Side-chain changes in a minibinder against a PDZ domain-containing protein

The target was a PDZ domain-containing protein from Rhabditomorpha, and its sequence here may represent just one domain.

Target sequence: MERVTVRMARSDRRTPWGFGVTEAPDGAVLIVNVIGGSLADRAGLRNGDVVDKLEDLDNLDINAVDRLLVTAHEKIELIVTRFVLTGNGKKWQKLPRKP

Starting binder, 80 residues: SEIVEVEMDLDEMERLMDVASREQAQELMLFYGAFMRAAARAEAAGEKPRKRRAVRIKKESAERFRELLREGRRRERQQQ

Co-folded model of the target and the binder:
């Protein structure tokens, strides 16, 4: 398990960050759908990362994260917790993203 | 919203994800992640490893999880 700080910037608000979020059954806010080559991917964000902080705010539920991402302009900073899962954790993270 | 505890064998979950449809495997992965996060917290707290893991989730999520388990177990038996 490790904490990772992820920073990304864009010159145009229409440029997507290249990731989504979802709420896990235990209430964790998860990074999902990181697009290869995107700002999120290049900034080091990975699927399955748990959002601890966004824009220096903690204790965020999914609705708060969505609101902050919608209102963000040229840059965002996230602090995420990344779990190293036993077995084929990386394999399963790839399977849900194959359409 | 009511919270319930569910337990699961992580090896079985991995097998069920292998036989599930793509969409159901994605749903199962969300539950699998919750079990793995619970396991990581237990390890950090110095608790001994356990094959079966428990998580606390909303009742409606537990109902969906049981449905996914039923369907996954059926598919696994059909591939015997």
């Amino acid at each position: 398990m490790e904490r990772v700080t992820v920073r990304m910037a864009r010159s145009d608000r229409r440029t997507p960050w290249g990731f989504g979020v979802t709420e896990a059954p235990d209430g964790a806010v998860l990074i999902v759908n990181v697009i290869g080559g995107s700002l999120a991917d290049r900034a080091g964000l990975r699927n399955g990362d748990v959002v601890d902080k966004l824009e220096d705010l903690d204790n965020l539920d999914i609705n708060a994260v969505d609101r902050l991402l919608v209102t963000a302009h040229e840059k965002i900073e996230l602090i995420v917790t990344r779990f190293v899962l036993t077995g084929n954790g990386k394999k399963w993270q790839k399977l849900p993203r194959k359409p | 919203s009511e919270i319930v505890e569910v337990e699961m064998d992580l090896d079985e979950m991995e097998r069920l994800m292998d036989v599930a449809s793509r969409e159901q495997a994605q749903e199962l992965m969300l539950f699998y992640g919750a079990f793995m996060r619970a396991a990581a917290r237990a390890e950090a707290a110095g608790e001994k490893p356990r094959k079966r893991r428990a998580v606390r989730i909303k009742k409606e999520s537990a109902e969906r999880f049981r449905e996914l388990l039923r369907e996954g177990r059926r598919r696994e038996r059909q591939q015997q």

The site centred on the target's P25 and D26 loop, together with its A28, F83 and P96. The binder met these mainly through its second helix, helped by I57 on its second strand. Every structure and binding outcome below was predicted by computer, not measured. Each step changed the binder and was compared with the reference, the best design up to that point.

Step 1. M36→Q changed a second-helix methionine that had no stable contact with the target. Computed binding went up, and this became the reference. In a shifted pose, Q36 lay against target F83, while binder K58 formed a salt bridge with target E23 and a backbone hydrogen bond with target P25. The gain may have come from this reseating as much as from the glutamine's own contact.

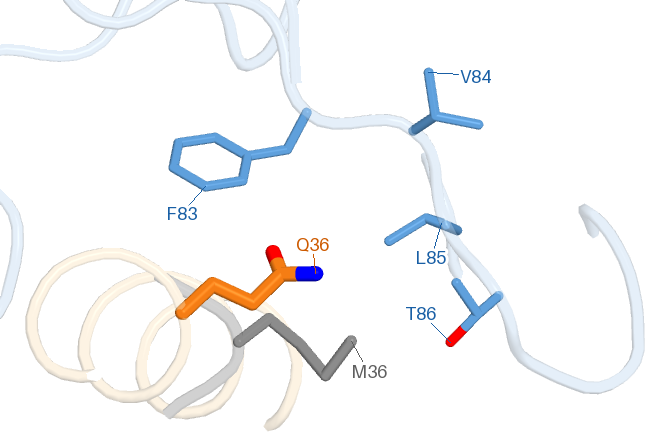
M36→Q near target F83, V84, L85 and T86, with the old side chain gray, the new one orange and target residues blue. Throughout, dashed lines are the polar contacts of just the one model drawn; only those that persist from model to model count as bonds in the text.

Step 2. Q36→T/R37→Y replaced the neighbour of target F83 and an arginine that paired with target D26 and touched target A28 and V50. The predicted loss was large. The binder could no longer be placed reliably. Losing the charge pair was a plausible cause, although threonine also suits helices poorly.

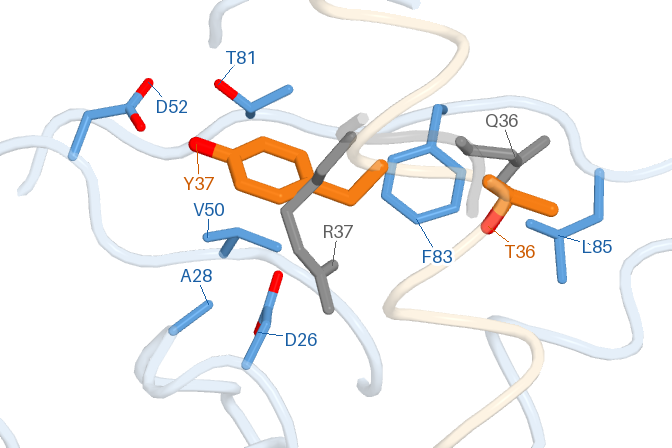
Q36→T/R37→Y with target D26, A28, V50, D52, T81, F83 and L85.

Step 3. M17→V/A34→R altered a first-helix contact with target W92 and a second-helix contact with target D26. Computed binding fell sharply, leaving no dependable model of the complex. Valine may have been too short to reach the tryptophan, or arginine too large for the alanine's space despite the nearby negative charge.

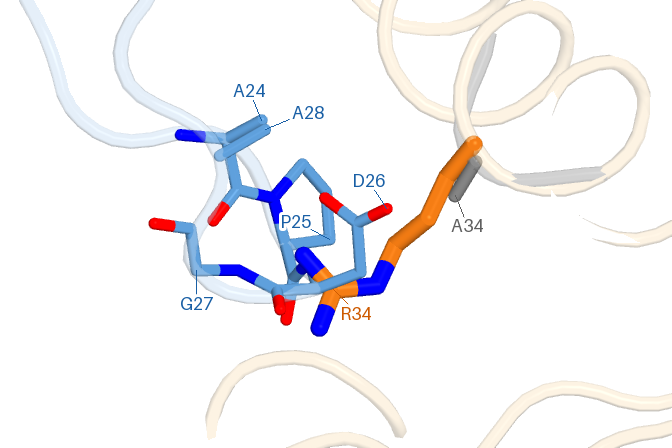
A34→R laid onto the earlier design's pose, beside target A24 through A28.

Step 4. G33→N/S61→A/R66→L involved the second and third helices. Of the old residues, only S61 steadily touched the target, at P25. A predicted gain made this the new reference. N33 rested on target L85 and hydrogen-bonded to target Q93, while binder Q36 moved over to target L85 and hydrogen-bonded to target T86. A61 only grazed target P25, and L66 had no stable contact. The new amide contacts offered a likely explanation, but no change was tested alone.

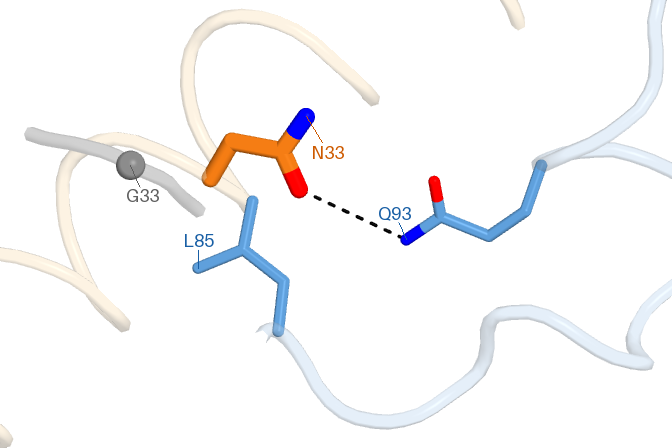
G33→N beside target L85 and Q93.

Step 5. S21→T/N33→G/Q36→M changed a loop serine with no regular target contact and removed the amides that met target L85, T86 and Q93. Computed binding dropped steeply. The pose moved, M36 settled on target F83, and neither G33 nor T21 held a contact. This supported a role for the two amides together, since neither replacement has a side chain suited to their hydrogen bonds, though T21 may have contributed.

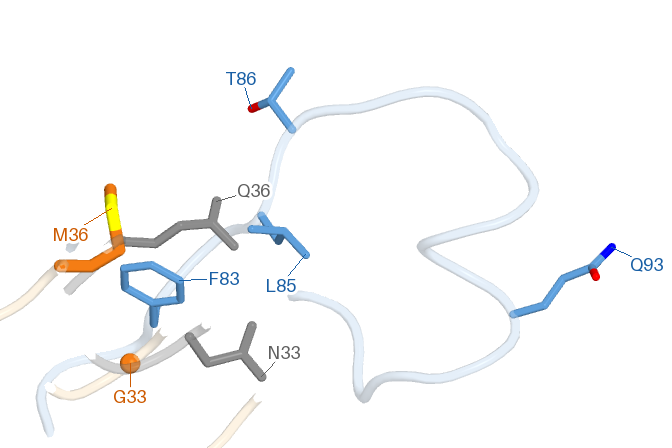
N33→G/Q36→M with target F83, L85, T86 and Q93.

Step 6. R22→V/F31→L/A34→K changed second-helix residues that respectively brushed target L95, lay against target P25 and touched target D26. A large predicted loss followed, with no trustworthy binding position. Possible causes included another long side chain at position 34 and the removal of an aromatic ring, a good partner for proline.

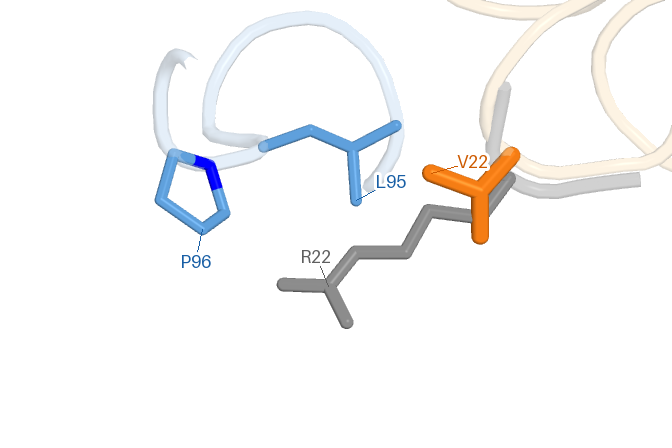
R22→V laid onto the earlier design's pose, near target L95 and P96.

Step 7. E23→D/R56→Q shortened a second-helix residue and a second-strand residue that had lightly touched target K98 and D26, respectively. Computed binding went down. D23 lost its contact, Q56 skimmed target P25 and D26, and the shifted binder loosened around target W92 and L95. Removing a positive charge near the target aspartate may have mattered, but the contacts did not settle the cause.

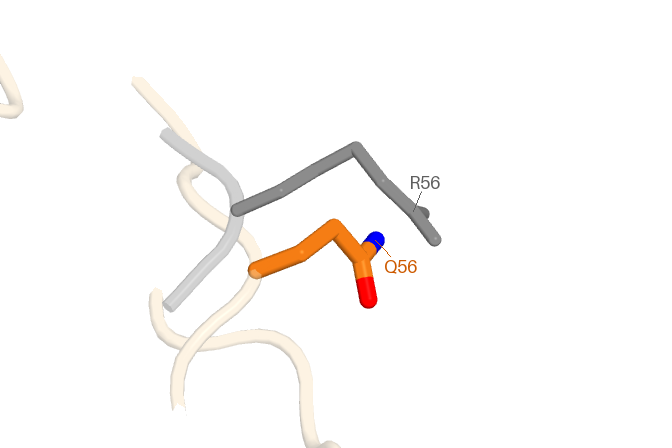
R56→Q, with no target residue close enough to be drawn.

Step 8. A34→F by itself enlarged the residue facing target D26. The result was a large predicted loss. F34 touched target P25 as well as D26, but binder E14 and D18 lost their contacts with target W92. The ring probably took up too much room against the loop, consistent with the losses in steps 3 and 6.

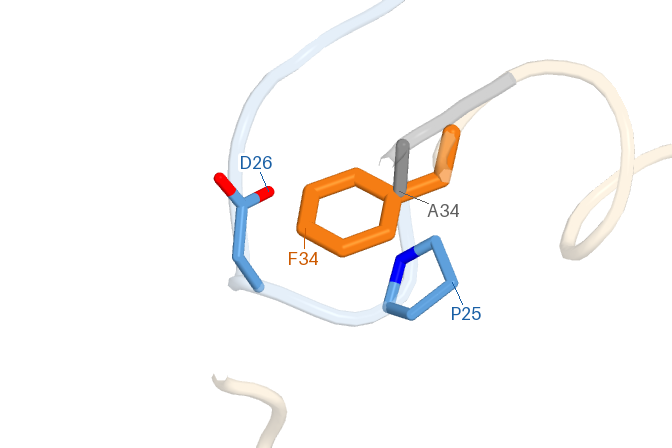
A34→F against target P25 and D26.

Step 9. A40→P replaced the second-helix alanine resting on target F83. Computed binding went far down, and the binder's placement became uncertain. Proline lacks the backbone NH needed for helical hydrogen bonding, so it probably distorted the main binding helix.

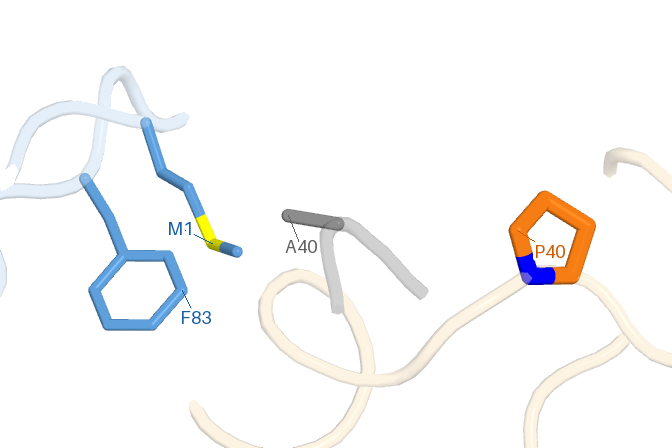
A40→P laid onto the earlier design's pose, near target M1 and F83.

Step 10. E14→W changed a first-helix glutamate that formed a salt bridge with target K90 and touched target W92. This brought a heavy predicted loss. W14 still met target W92, but the salt bridge was gone, the pose shifted, and binder D18 and Y32 lost that tryptophan. A bulky neutral ring apparently suited this lysine-rich stretch less well than an acid.

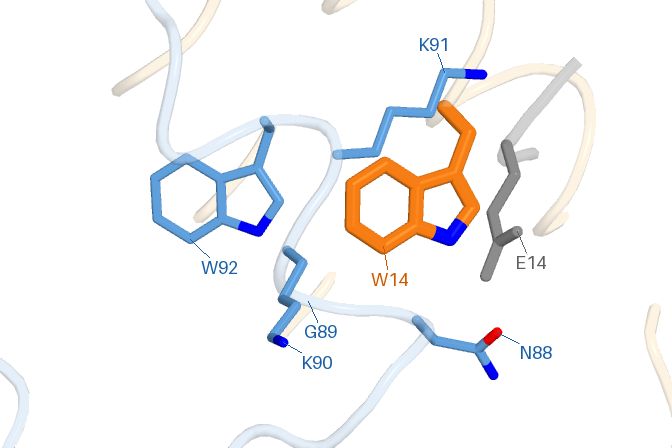
E14→W beside target N88, G89, K90, K91 and W92.

Step 11. R22→K kept the positive charge on a residue that only grazed target L95. Computed binding declined. K22 had no lasting contact, binder Q26 moved from target L95 to P96, and binder contacts from D18 to target W92 and from M29 to target Q93 disappeared. The old residue's faint contact did not readily explain the loss.

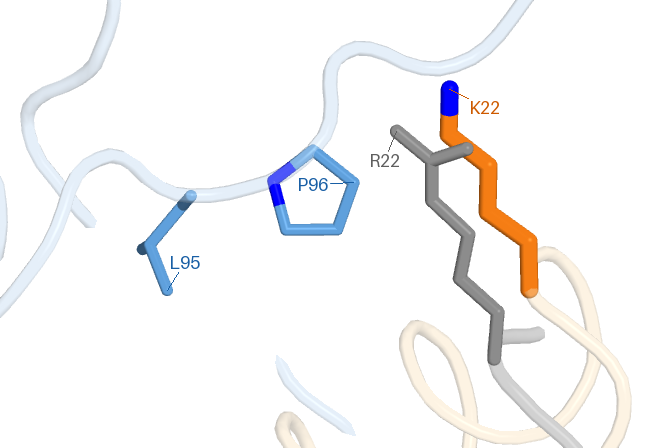
R22→K near target L95 and P96.

Step 12. R37→Y, now alone, replaced the arginine that paired with target D26 and lay against target F83. The predicted loss was severe, and no reliable complex emerged. Tyrosine could offer a ring to the phenylalanine but no charge to the aspartate, which suggested that the salt bridge mattered. This change might also have been enough to explain step 2.

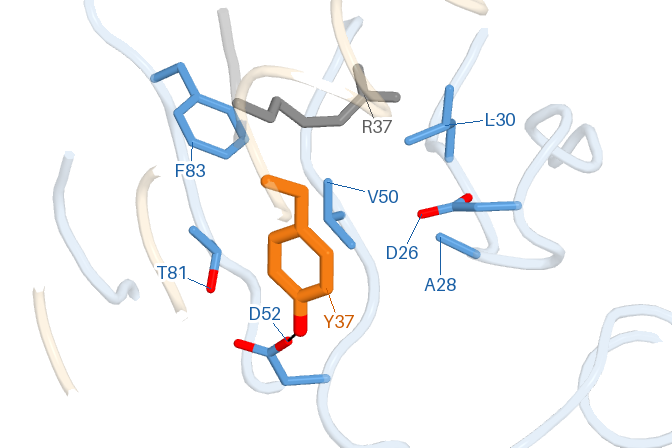
R37→Y with target D26, A28, L30, V50, D52, T81 and F83.

Step 13. Q26→N shortened a second-helix amide that touched target L95. Computed binding stayed about level, and the reference was retained. N26 met target P96 instead, in a shifted pose with less contact at target W92 and L85. This edge of the interface seemed to accept either amide.

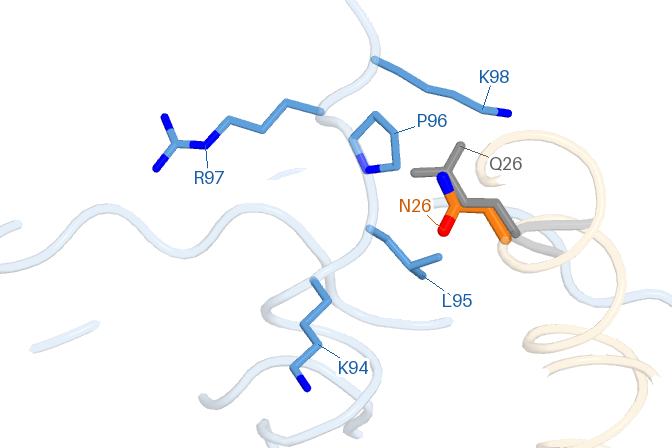
Q26→N beside target K94 through K98.

Step 14. L30→R/I57→F changed a second-helix leucine on target P25 and a second-strand isoleucine on target P25 and D26. Computed binding rose, and both changes were carried forward. R30 kept the proline contact and added a hydrogen bond to the backbone of target E23, while F57 kept the isoleucine's partners. Binder A44 also reached target M1. Either the added hydrogen bond or a ring against the proline could have helped.

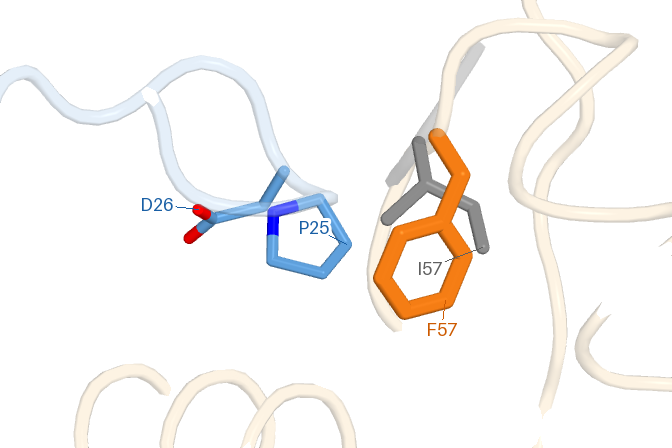
I57→F against target P25 and D26.

Step 15. Q26→R/Y32→L replaced the neighbour of target L95 and a second-helix tyrosine hydrogen-bonded to the backbone of target T86. There was a predicted loss. The pose moved, R26 found no steady partner, and L32 lay against target W92. Leucine's lack of a hydroxyl may have been costly, as may a new positive charge near the target's basic tail.

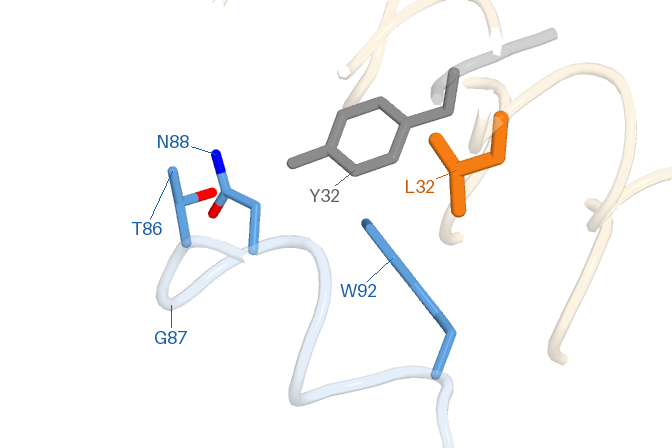
Y32→L with target T86, G87, N88 and W92.

Step 16. A25→M lengthened a second-helix residue that had no consistent target contact. Computed binding went down. M25 reached target W92 and L95, but binder D18 and R22 lost their respective contacts with those residues, and binder A44 left target M1. The methionine seemed to displace existing contacts rather than add to them.

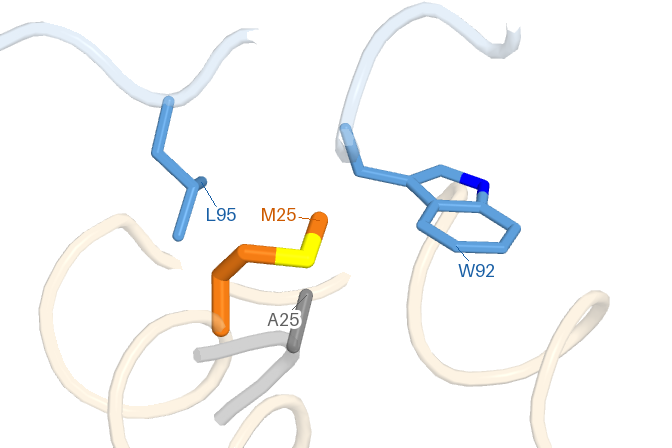
A25→M near target W92 and L95.

Step 17. D18→A removed a first-helix acid that touched target K91 and W92, with a salt bridge to the former and a hydrogen bond to the latter. Computed binding was essentially unchanged, and the reference stood. A18 merely brushed target L95. The polar bonds may have been worth little more than bonds to water, so their disappearance in earlier steps need not have caused those losses.

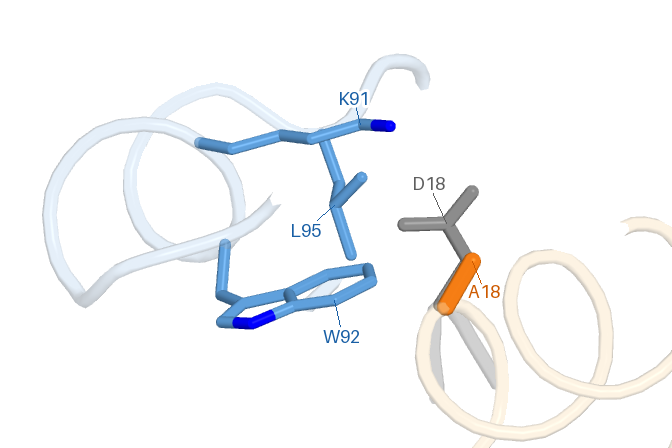
D18→A with target K91, W92 and L95.

Step 18. R22→V/M29→Y/A34→V changed second-helix residues touching target L95, W92 and D26, respectively. Neither a predicted gain nor a loss resulted, so the changes were not kept. V22 grazed target K91, Y29 met target W92 and Q93, and V34 met target P25 and D26. Position 34 apparently had room for valine, although the three effects could have offset one another.

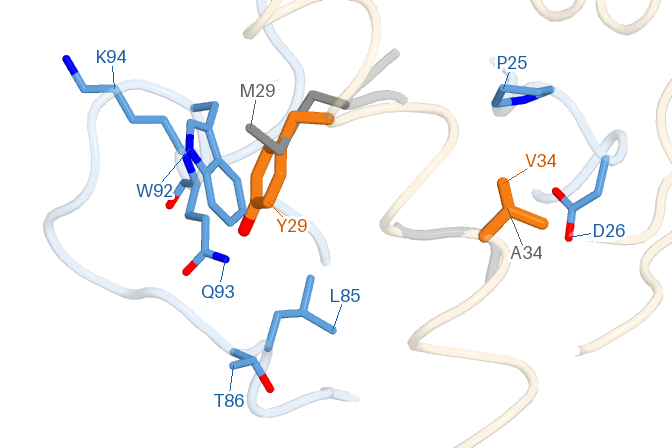
M29→Y/A34→V with target P25, D26, L85, T86, W92, Q93 and K94.

The best design came from step 14 and carried L30→R/G33→N/M36→Q/I57→F/S61→A/R66→L. Its computed binding was far above that of the starting binder, and its interface was predicted with confidence.

Final sequence: SEIVEVEMDLDEMERLMDVASREQAQELMRFYNAFQRAAARAEAAGEKPRKRRAVRFKKEAAERFLELLREGRRRERQQQ

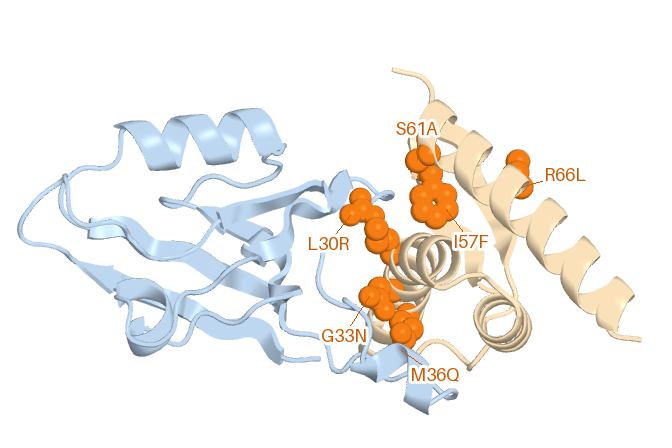
The whole final complex, with the target pale blue, the binder pale orange and side chains that differ from the start as orange spheres.

Overall, the predictions favored an unbroken second helix with arginine at binder position 37, paired with target D26, and a small residue at position 34. Around target P25 they favored the binder's R30 and F57, tested only together, alongside the retained F31. Along target L85 and T86 they favored amides at binder positions 33 and 36, with Y32 supplying a further hydrogen bond. Near target K90 and W92, the binder's E14 was preferred to tryptophan, while its D18 appeared dispensable. The changes to avoid in the binder were bulk at positions 14, 25 and 34, tyrosine at 37, proline at 40 and, for less evident reasons, lysine at 22.